# Reshaping a nanobody against a Streptomyces oxidoreductase

On this NAD(P)-dependent oxidoreductase from Streptomyces, the nanobody covers an exposed strand, arginine-rich loops and an acidic stretch of helix. No binder here has been made or tested: all structures and binding effects are predictions.

Target sequence: MATVGAAVRALGPAGPRVIHMGGGAGLLNDGGVRFFDAPGFPEEFKPYAIGQIQALDAYLALDEGVTWTYLSPPPVHFAPGERTGRYRTGLDRPVAGADGQARISYEDYAAALVDEIETPRHLNRRFTVG

Starting nanobody: QVQLQESGGGLVQAGGSLRLSCAASGSDFSILRTGWYRQAPGKQRELLASIFSQGSTNYADSVKDRFTISRDNAKNTVYLQINSLKPEDTAVYYCNSRLRLEDDLIEEYWGQGTQVTVSS

Computed backbone of the complex, before any changes:
């Protein structure tokens, strides 16, 4: 599993802003609990997950002067794969497919980032894809 | 089901012009971006121009002085005006659109292409 946690400054139709490649551990499971807080969350990933959750909290606390977007990948199934050009968006919960699992390739996640840069739809907001 | 159809290609003498059209058909979609591409035999497909939902445009350096992308929202059609054509512009020209469908689905669609042949 690889999670990309970088912030990118972009100039697009909405003006200058920060686009943050976030983490999925802060998304809510079916029970309304963060994946980070659910039993069995791997200890080796906790420092990264904490950093990404703290980054999101910092963005949510901003008043003005910075426009931001934070894109969470799915909490588990985020890996290299095929660029299909197809994904769904969601807000605070993973976007599950027909098998009940949220997944996206790195390539389609990148396509979603580019789409959001070129056509902003989630200003001052976290969203997710799958 | 959404479909894209290119038209407006053909045979033209060097120095001439063509206006290519990309018409989107179907219902319950919004267009995030449409791009025009071309592919000559033995070469990779290259992006020429894009137009985004809010009207902004972007051009490849190789064509920015000769090509103009525009759209007619009432007809769901994107145009590529290609002027001062040269034999090296000979290629199949494709449109590609990224659409938002129902249930926040994003999908990519390609047309079948239209041939442009520039004679010297």
């Amino acid at each position: 599993m690889a999670t990309v946690g970088a912030a990118v400054r972009a100039l697009g139709p909405a003006g200058p802003r920060v686009i943050h490649m976030g983490g999925g551990a802060g998304l809510l499971n079916d029970g309304g609990v963060r994946f980070f807080d659910a039993p069995g969350f791997p200890e080796e990933f906790k420092p990264y997950a904490i950093g990404q959750i703290q980054a999101l909290d910092a963005y949510l606390a901003l008043d003005e002067g910075v426009t931001w977007t934070y894109l969470s990948p799915p909490p588990v199934h985020f890996a290299p794969g095929e660029r299909t050009g197809r994904y769904r968006t969601g807000l605070d919960r993973p976007v599950a497919g027909a098998d009940g699992q949220a997944r996206i390739s790195y390539e389609d996640y990148a396509a979603a980032l580019v789409d959001e840069i070129e056509t902003p739809r989630h200003l001052n907001r976290r969203f997710t894809v799958g | 089901q959404v479909q894209l159809q290119e038209s407006g290609g053909g045979l033209v003498q060097a120095g001439g012009s063509l206006r290519l059209s990309c018409a989107a058909s179907g219902s319950d979609f919004s267009i995030l971006r449409t791009g025009w591409y071309r592919q000559a035999p033995g070469k990779q497909r290259e992006l020429l121009a894009s137009i985004f939902s809010q009207g902004s445009t972007n051009y490849a350096d190789s064509v920015k002085d000769r090509f103009t992308i525009s759209r007619d929202n009432a007809k769901n059609t994107v145009y590529l005006q290609i002027n001062s054509l040269k034999p090296e512009d000979t290629a199949v020209y494709y449109c590609n659109s990224r659409l938002r469908l129902e249930d926040d689905l994003i999908e990519e669609y390609w047309g079948q292409g239209t041939q442009v042949t520039v004679s010297s």

Numbering runs sequentially along each chain, without an antibody scheme, and residues belong to the binder unless marked as the target's.

Initially, CDR3 pairs with the strand through backbone hydrogen bonds from Asp104 and Ile106 to target Thr89 and Tyr87. Asp104, Glu107 and Glu108 form salt bridges with target arginines, and Arg98 with target Asp115. CDR1 and CDR2 meet the end of the helix.

## R100W + E107K

If you make R100W + E107K, predicted binding drops sharply. Trp100 removes a positive charge beside target Arg121, but Lys107 replaces the salt bridge to target Arg86 with a like-charge pairing. Asp104 also loses its bridge to target Arg121. The charge reversal is a plausible culprit, and the starting nanobody remains the working design.

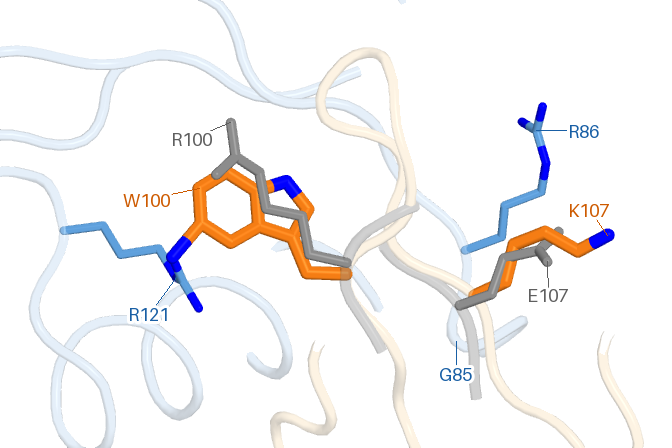
R100W + E107K near target Arg86 and Arg121, with old side chains gray, new ones orange and target residues blue. Dashes in these pictures mark polar contacts in a single prediction; the text goes by what most predictions agree on, which may be fewer bonds.

## R33K + F52I

The modelled R33K + F52I variant appears to be a stronger binder. In CDR1, Arg33 only grazes target Glu118, whereas Lys33 rests against it and forms a salt bridge. In CDR2, Ile52 keeps phenylalanine's contact with that glutamate and also reaches target Pro13. The new charge pair may explain the gain, though neither swap is isolated. Both enter the working design.

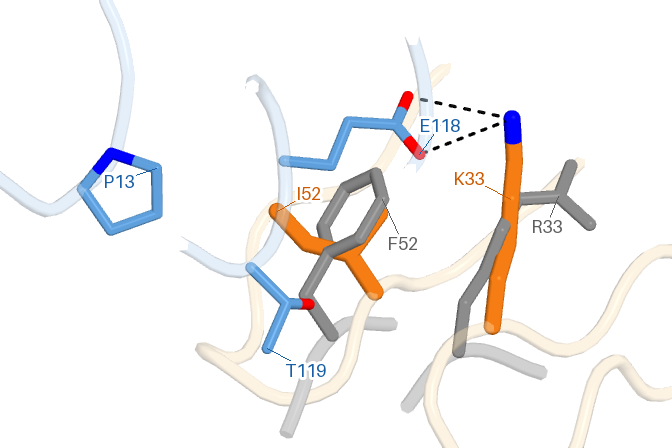
R33K + F52I beside target Pro13, Glu118 and Thr119.

## L32M + E108L

Following L32M + E108L, the complex is predicted to be less stable. Position 32 in CDR1 shifts its contact from target Thr119 to Asp115. Leu108 gains a backbone hydrogen bond with target Gly85 but gives up the salt bridge to target Arg83, apparently a poor trade. Neither swap is kept.

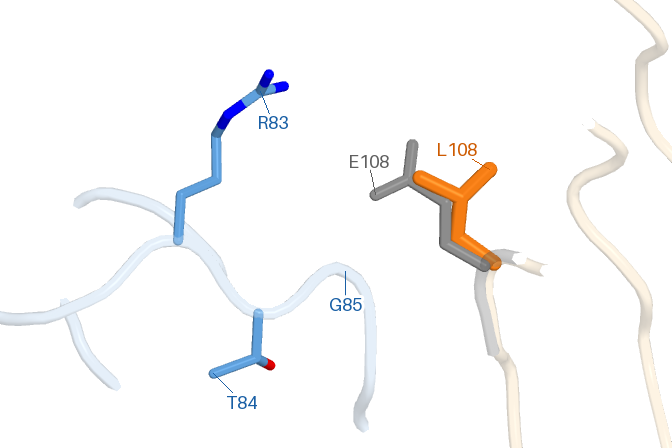
E108L beside target Arg83, Thr84 and Gly85.

## D103F + D104Y

After D103F + D104Y, the nanobody is expected to bind far more loosely. In the working design, Asp103 merely brushes target Arg88, while Asp104 holds target Thr89 and Arg121. The candidate cannot be placed reliably, so its contacts are unknown. Trading two acids for bulky rings probably suits this basic patch poorly, and both aspartates stay.

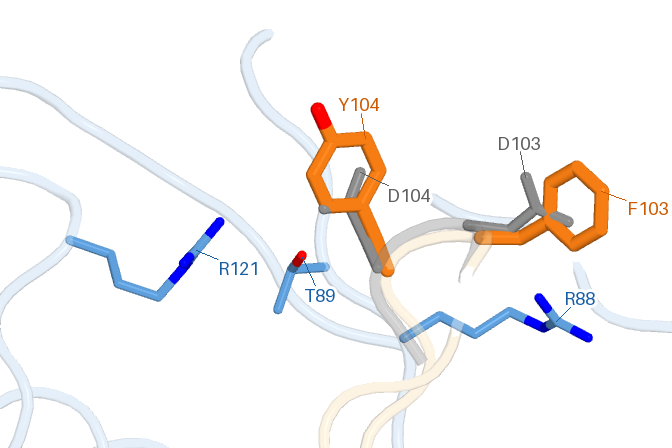
D103F + D104Y with target Arg88, Thr89 and Arg121.

## L32P + E108P

With L32P + E108P, the complex is predicted to form much less readily. Pro32 scarcely reaches target Thr119, where leucine sits snugly. Pro108 lies against target Gly85 and Arg86 but cannot bridge to target Arg83, and Arg98 loses its hydrogen bond to target Gly85. Lost polar contacts and proline's restricted backbone could both contribute. The pair is dropped.

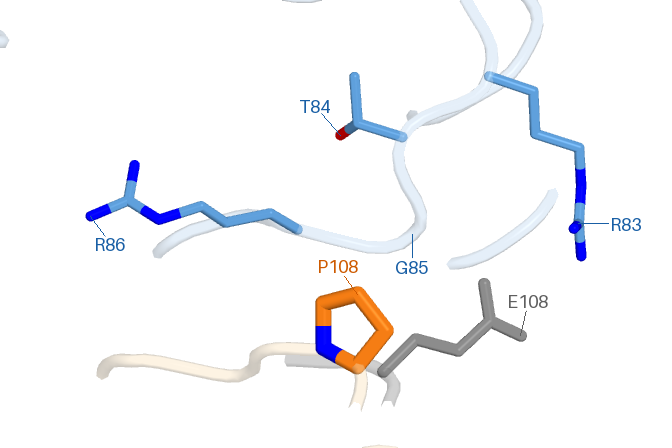
E108P beside target Arg83, Gly85 and Arg86.

## K33E + D103I

If you make K33E + D103I, computed binding falls steeply. No dependable arrangement of the complex emerges. In the earlier geometry, Glu33 would face target Glu118, turning a salt bridge into likely repulsion, while Ile103 would remove an acid near target Arg88. The working design stands.

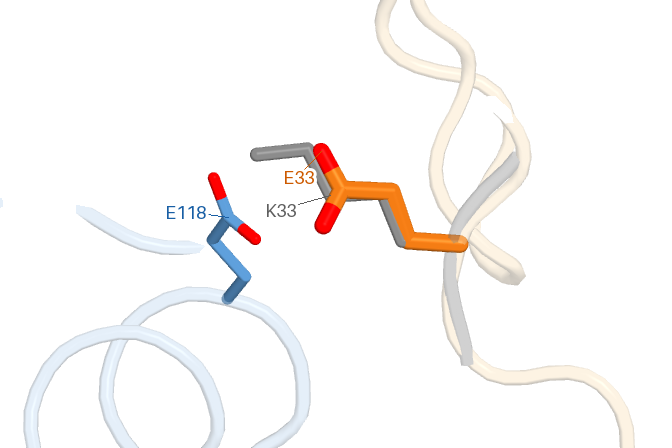
K33E laid onto the earlier design's pose, beside target Glu118.

## L32T + D103T

The modelled L32T + D103T variant seems about as good a binder as the working design. Thr32 retains only a glancing contact with target Thr119, and position 103 shifts its light touch from target Arg88 to Arg121. Glu102 and Asp104 gain salt bridges to target Arg88, perhaps offsetting the lost leucine packing. Neither swap is adopted.

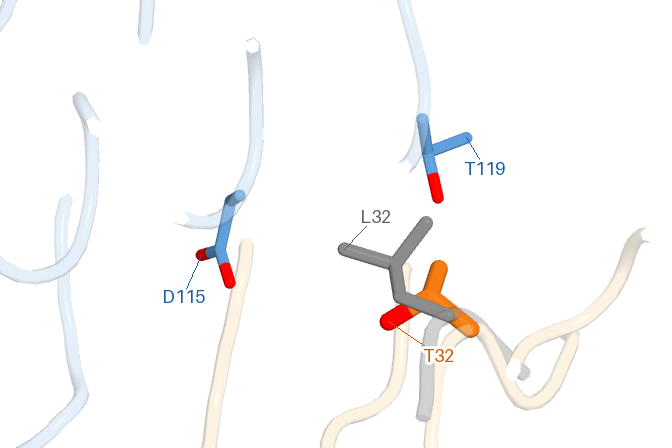
L32T beside target Asp115 and Thr119.

## E102P + I106V

Following E102P + I106V, the computed complex is more stable. The contacts do not explain why: neither residue at 102 steadily touches the target, and Val106 keeps isoleucine's backbone hydrogen bond and packing with target Tyr87. Proline might stiffen CDR3 in a useful shape. Both swaps join the working design.

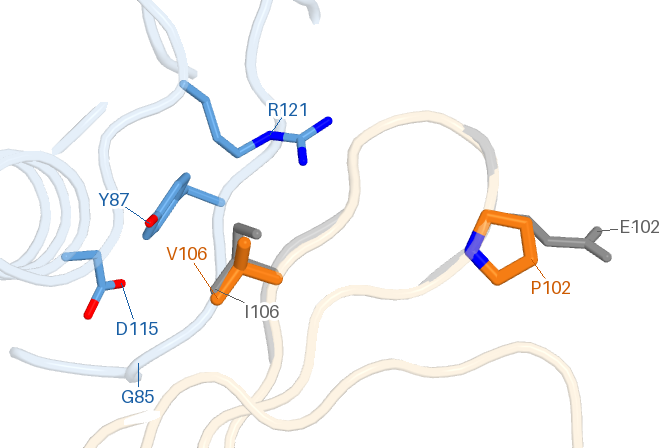
E102P + I106V with target Tyr87, Asp115 and Arg121.

## L105G + V106Y

After L105G + V106Y, predicted binding is much looser. Tyr106 adds contacts with target Thr89 and Asp115 and a hydrogen bond to target Arg121. Gly105, however, loses leucine's packing against target Arg86 and Arg88, and the backbone hydrogen bond from Asp103 to target Arg88 disappears. The added contacts may not repay a floppier, less supported loop. The pair is discarded.

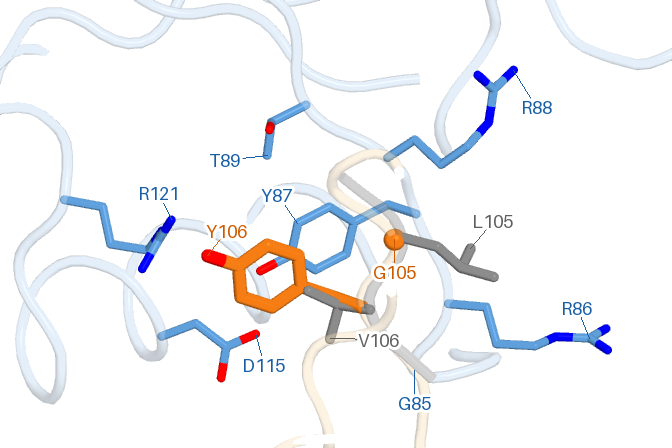
L105G + V106Y along target Arg86, Tyr87, Arg88 and Thr89.

## Q54N + V106S

With Q54N + V106S, the complex is expected to form less readily. Asn54 in CDR2 still touches target Pro13, Ser106 preserves the contacts with target Tyr87, and Arg100 gains a hydrogen bond to target Thr89. These contacts leave the decline unexplained, though polar serine may suit the aromatic neighbour less than valine. Neither swap stays.

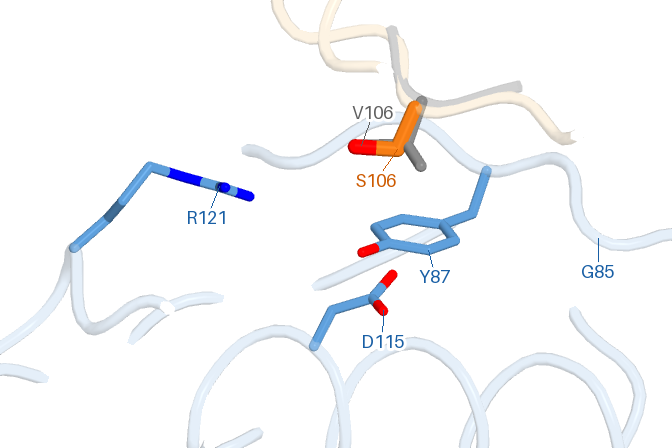
V106S near target Tyr87 and Asp115.

## Q54D + R100L

If you make Q54D + R100L, predicted binding goes up. Asp54 lets go of target Pro13 and finds no lasting partner. Leu100 lies against target Arg121 as arginine does, but without the like charge. Relief of that repulsion is the likelier explanation, although the swaps are not separated. Both are carried forward.

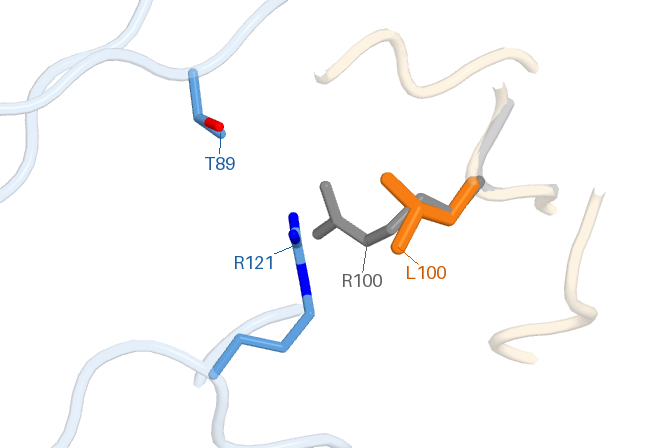
R100L beside target Thr89 and Arg121.

## R98K + D104V

The modelled R98K + D104V variant looks like a much weaker binder. Lys98 keeps the salt bridge to target Asp115 but lacks arginine's hydrogen bond to the backbone of target Gly85. Val104 keeps its backbone pairing with target Thr89 but loses the packing there. These losses seem to outweigh gains that include a bridge from Asp103 to target Arg88. The working design is unchanged.

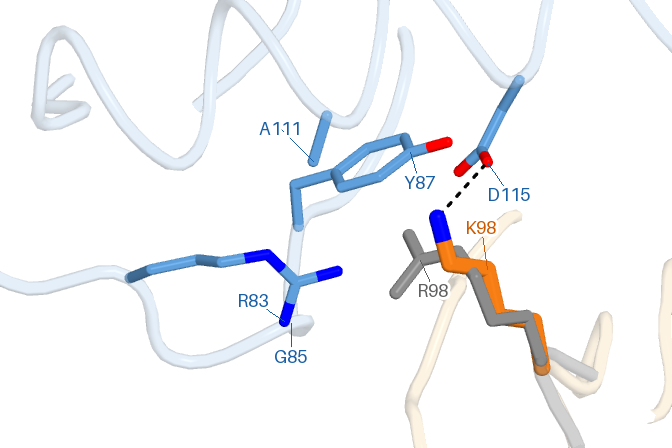
R98K among target Arg83, Gly85 and Asp115.

## I52F + V106I

Following I52F + V106I, the predicted complex is less stable. Both swaps restore starting residues and keep their respective contacts with target Glu118 and Tyr87. Ser53 loses its hydrogen bond to target Thr119, while the Leu32 backbone gains one. The larger side chains may fit less comfortably, but the contacts are inconclusive. Ile52 and Val106 stay.

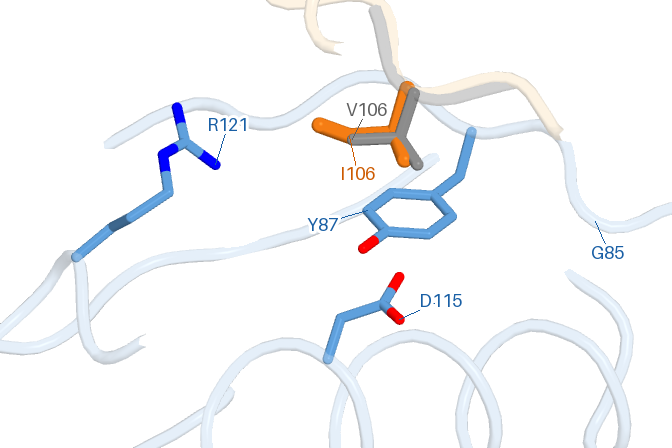
V106I near target Gly85, Tyr87 and Asp115.

## I52F + R98K

After I52F + R98K, the nanobody is expected to bind more loosely. Lys98 again bridges to target Asp115 without bonding to target Gly85. Phe52 still meets target Glu118, but Lys33 no longer nestles there, and Ser53 loses its bond to target Thr119. Either swap could be responsible, and neither is kept.

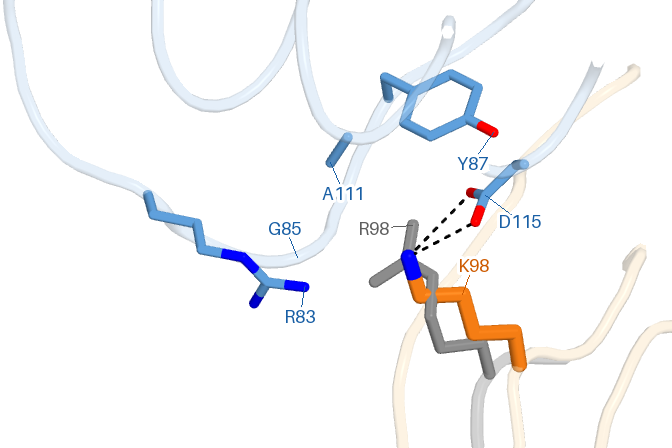
R98K with target Gly85, Ala111 and Asp115.

## D104L + L105P

With D104L + L105P, the complex is predicted to form far less readily. The original residues lie along target Arg86, Arg88 and Thr89, but the candidate's placement is too uncertain for comparison. Proline could distort the strand pairing, while Leu104 removes an acid from basic surroundings. The pair is set aside.

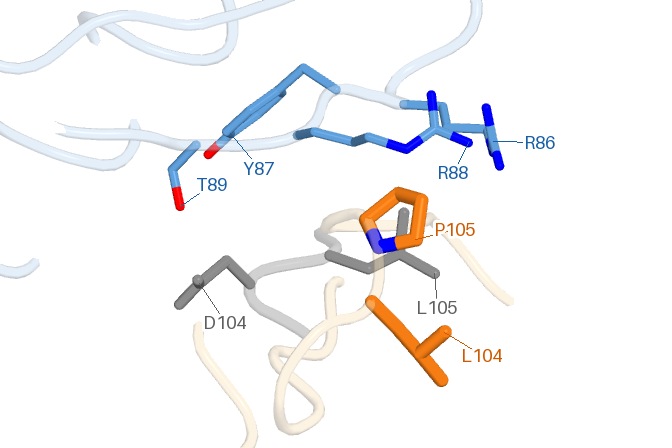
D104L + L105P with target Arg86, Arg88 and Thr89.

## D104W + L105F

If you make D104W + L105F, computed binding goes down sharply. Phe105 keeps leucine's partners and adds target Tyr87. Trp104 retains the backbone bond to target Thr89 but not the packing, and Asp103 loses its backbone bond to target Arg88. Extra bulk apparently cannot replace the aspartate's fit and charge. Neither swap is retained.

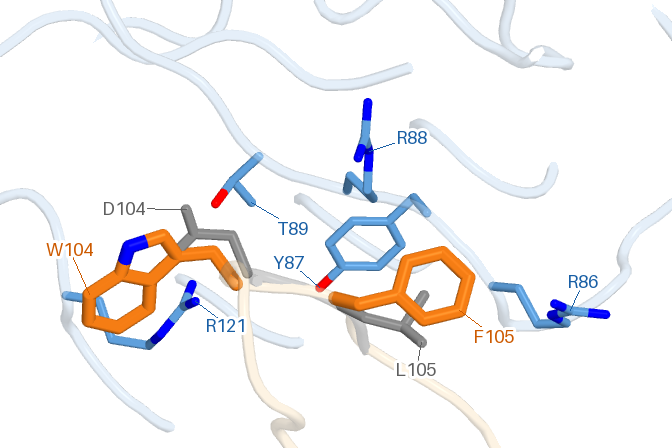
D104W + L105F along target Tyr87, Arg88 and Thr89.

## K33H + L105V

The modelled K33H + L105V variant appears to be a weaker binder. His33, probably uncharged, offers target Glu118 a hydrogen bond in place of a salt bridge. Val105 still touches target Arg86 and Arg88, but Asp103 loses its backbone bond to the latter. Either loss could matter, and the working design stands.

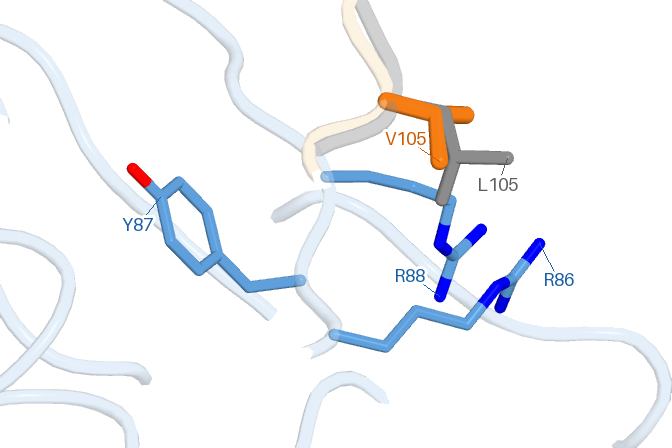
L105V beside target Arg86, Tyr87 and Arg88.

## R33K + F52I + Q54D + R100L + E102P + I106V

The best design carries these swaps and is predicted to bind far better than the start, with a confidently modelled interface.

Final sequence: QVQLQESGGGLVQAGGSLRLSCAASGSDFSILKTGWYRQAPGKQRELLASIISDGSTNYADSVKDRFTISRDNAKNTVYLQINSLKPEDTAVYYCNSRLLLPDDLVEEYWGQGTQVTVSS

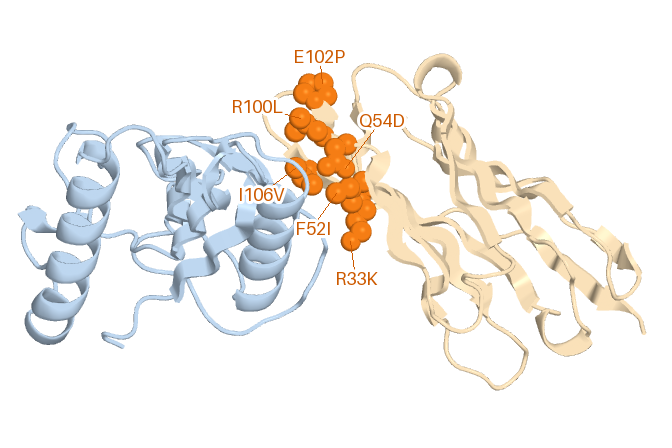
The whole final complex, with the target pale blue, the binder pale orange and side chains that differ from the start as orange spheres.

## What this target wants

The predictions favor a CDR3 that pairs through positions 104 and 106 with target Thr89 and Tyr87. They prefer aspartate at 104, leucine at 105 against target Arg86 and Arg88, and compact, nonpolar valine at 106.

Around that strand, they favor complementary charges: Lys33 for target Glu118, Glu107 for target Arg86, Glu108 for target Arg83, and Arg98 for target Asp115, with its added bond to target Gly85. Neutral Leu100 suits target Arg121, while Ile52 and Ser53 cover target Glu118 and Thr119.

The predictions discourage charge reversals at 33 and 107, hydrophobic replacements for Asp104, aromatic bulk from 103 to 106, and proline at 105 or 108, although proline is accommodated at 102. Because every candidate combines swaps, each single-position preference remains an inference.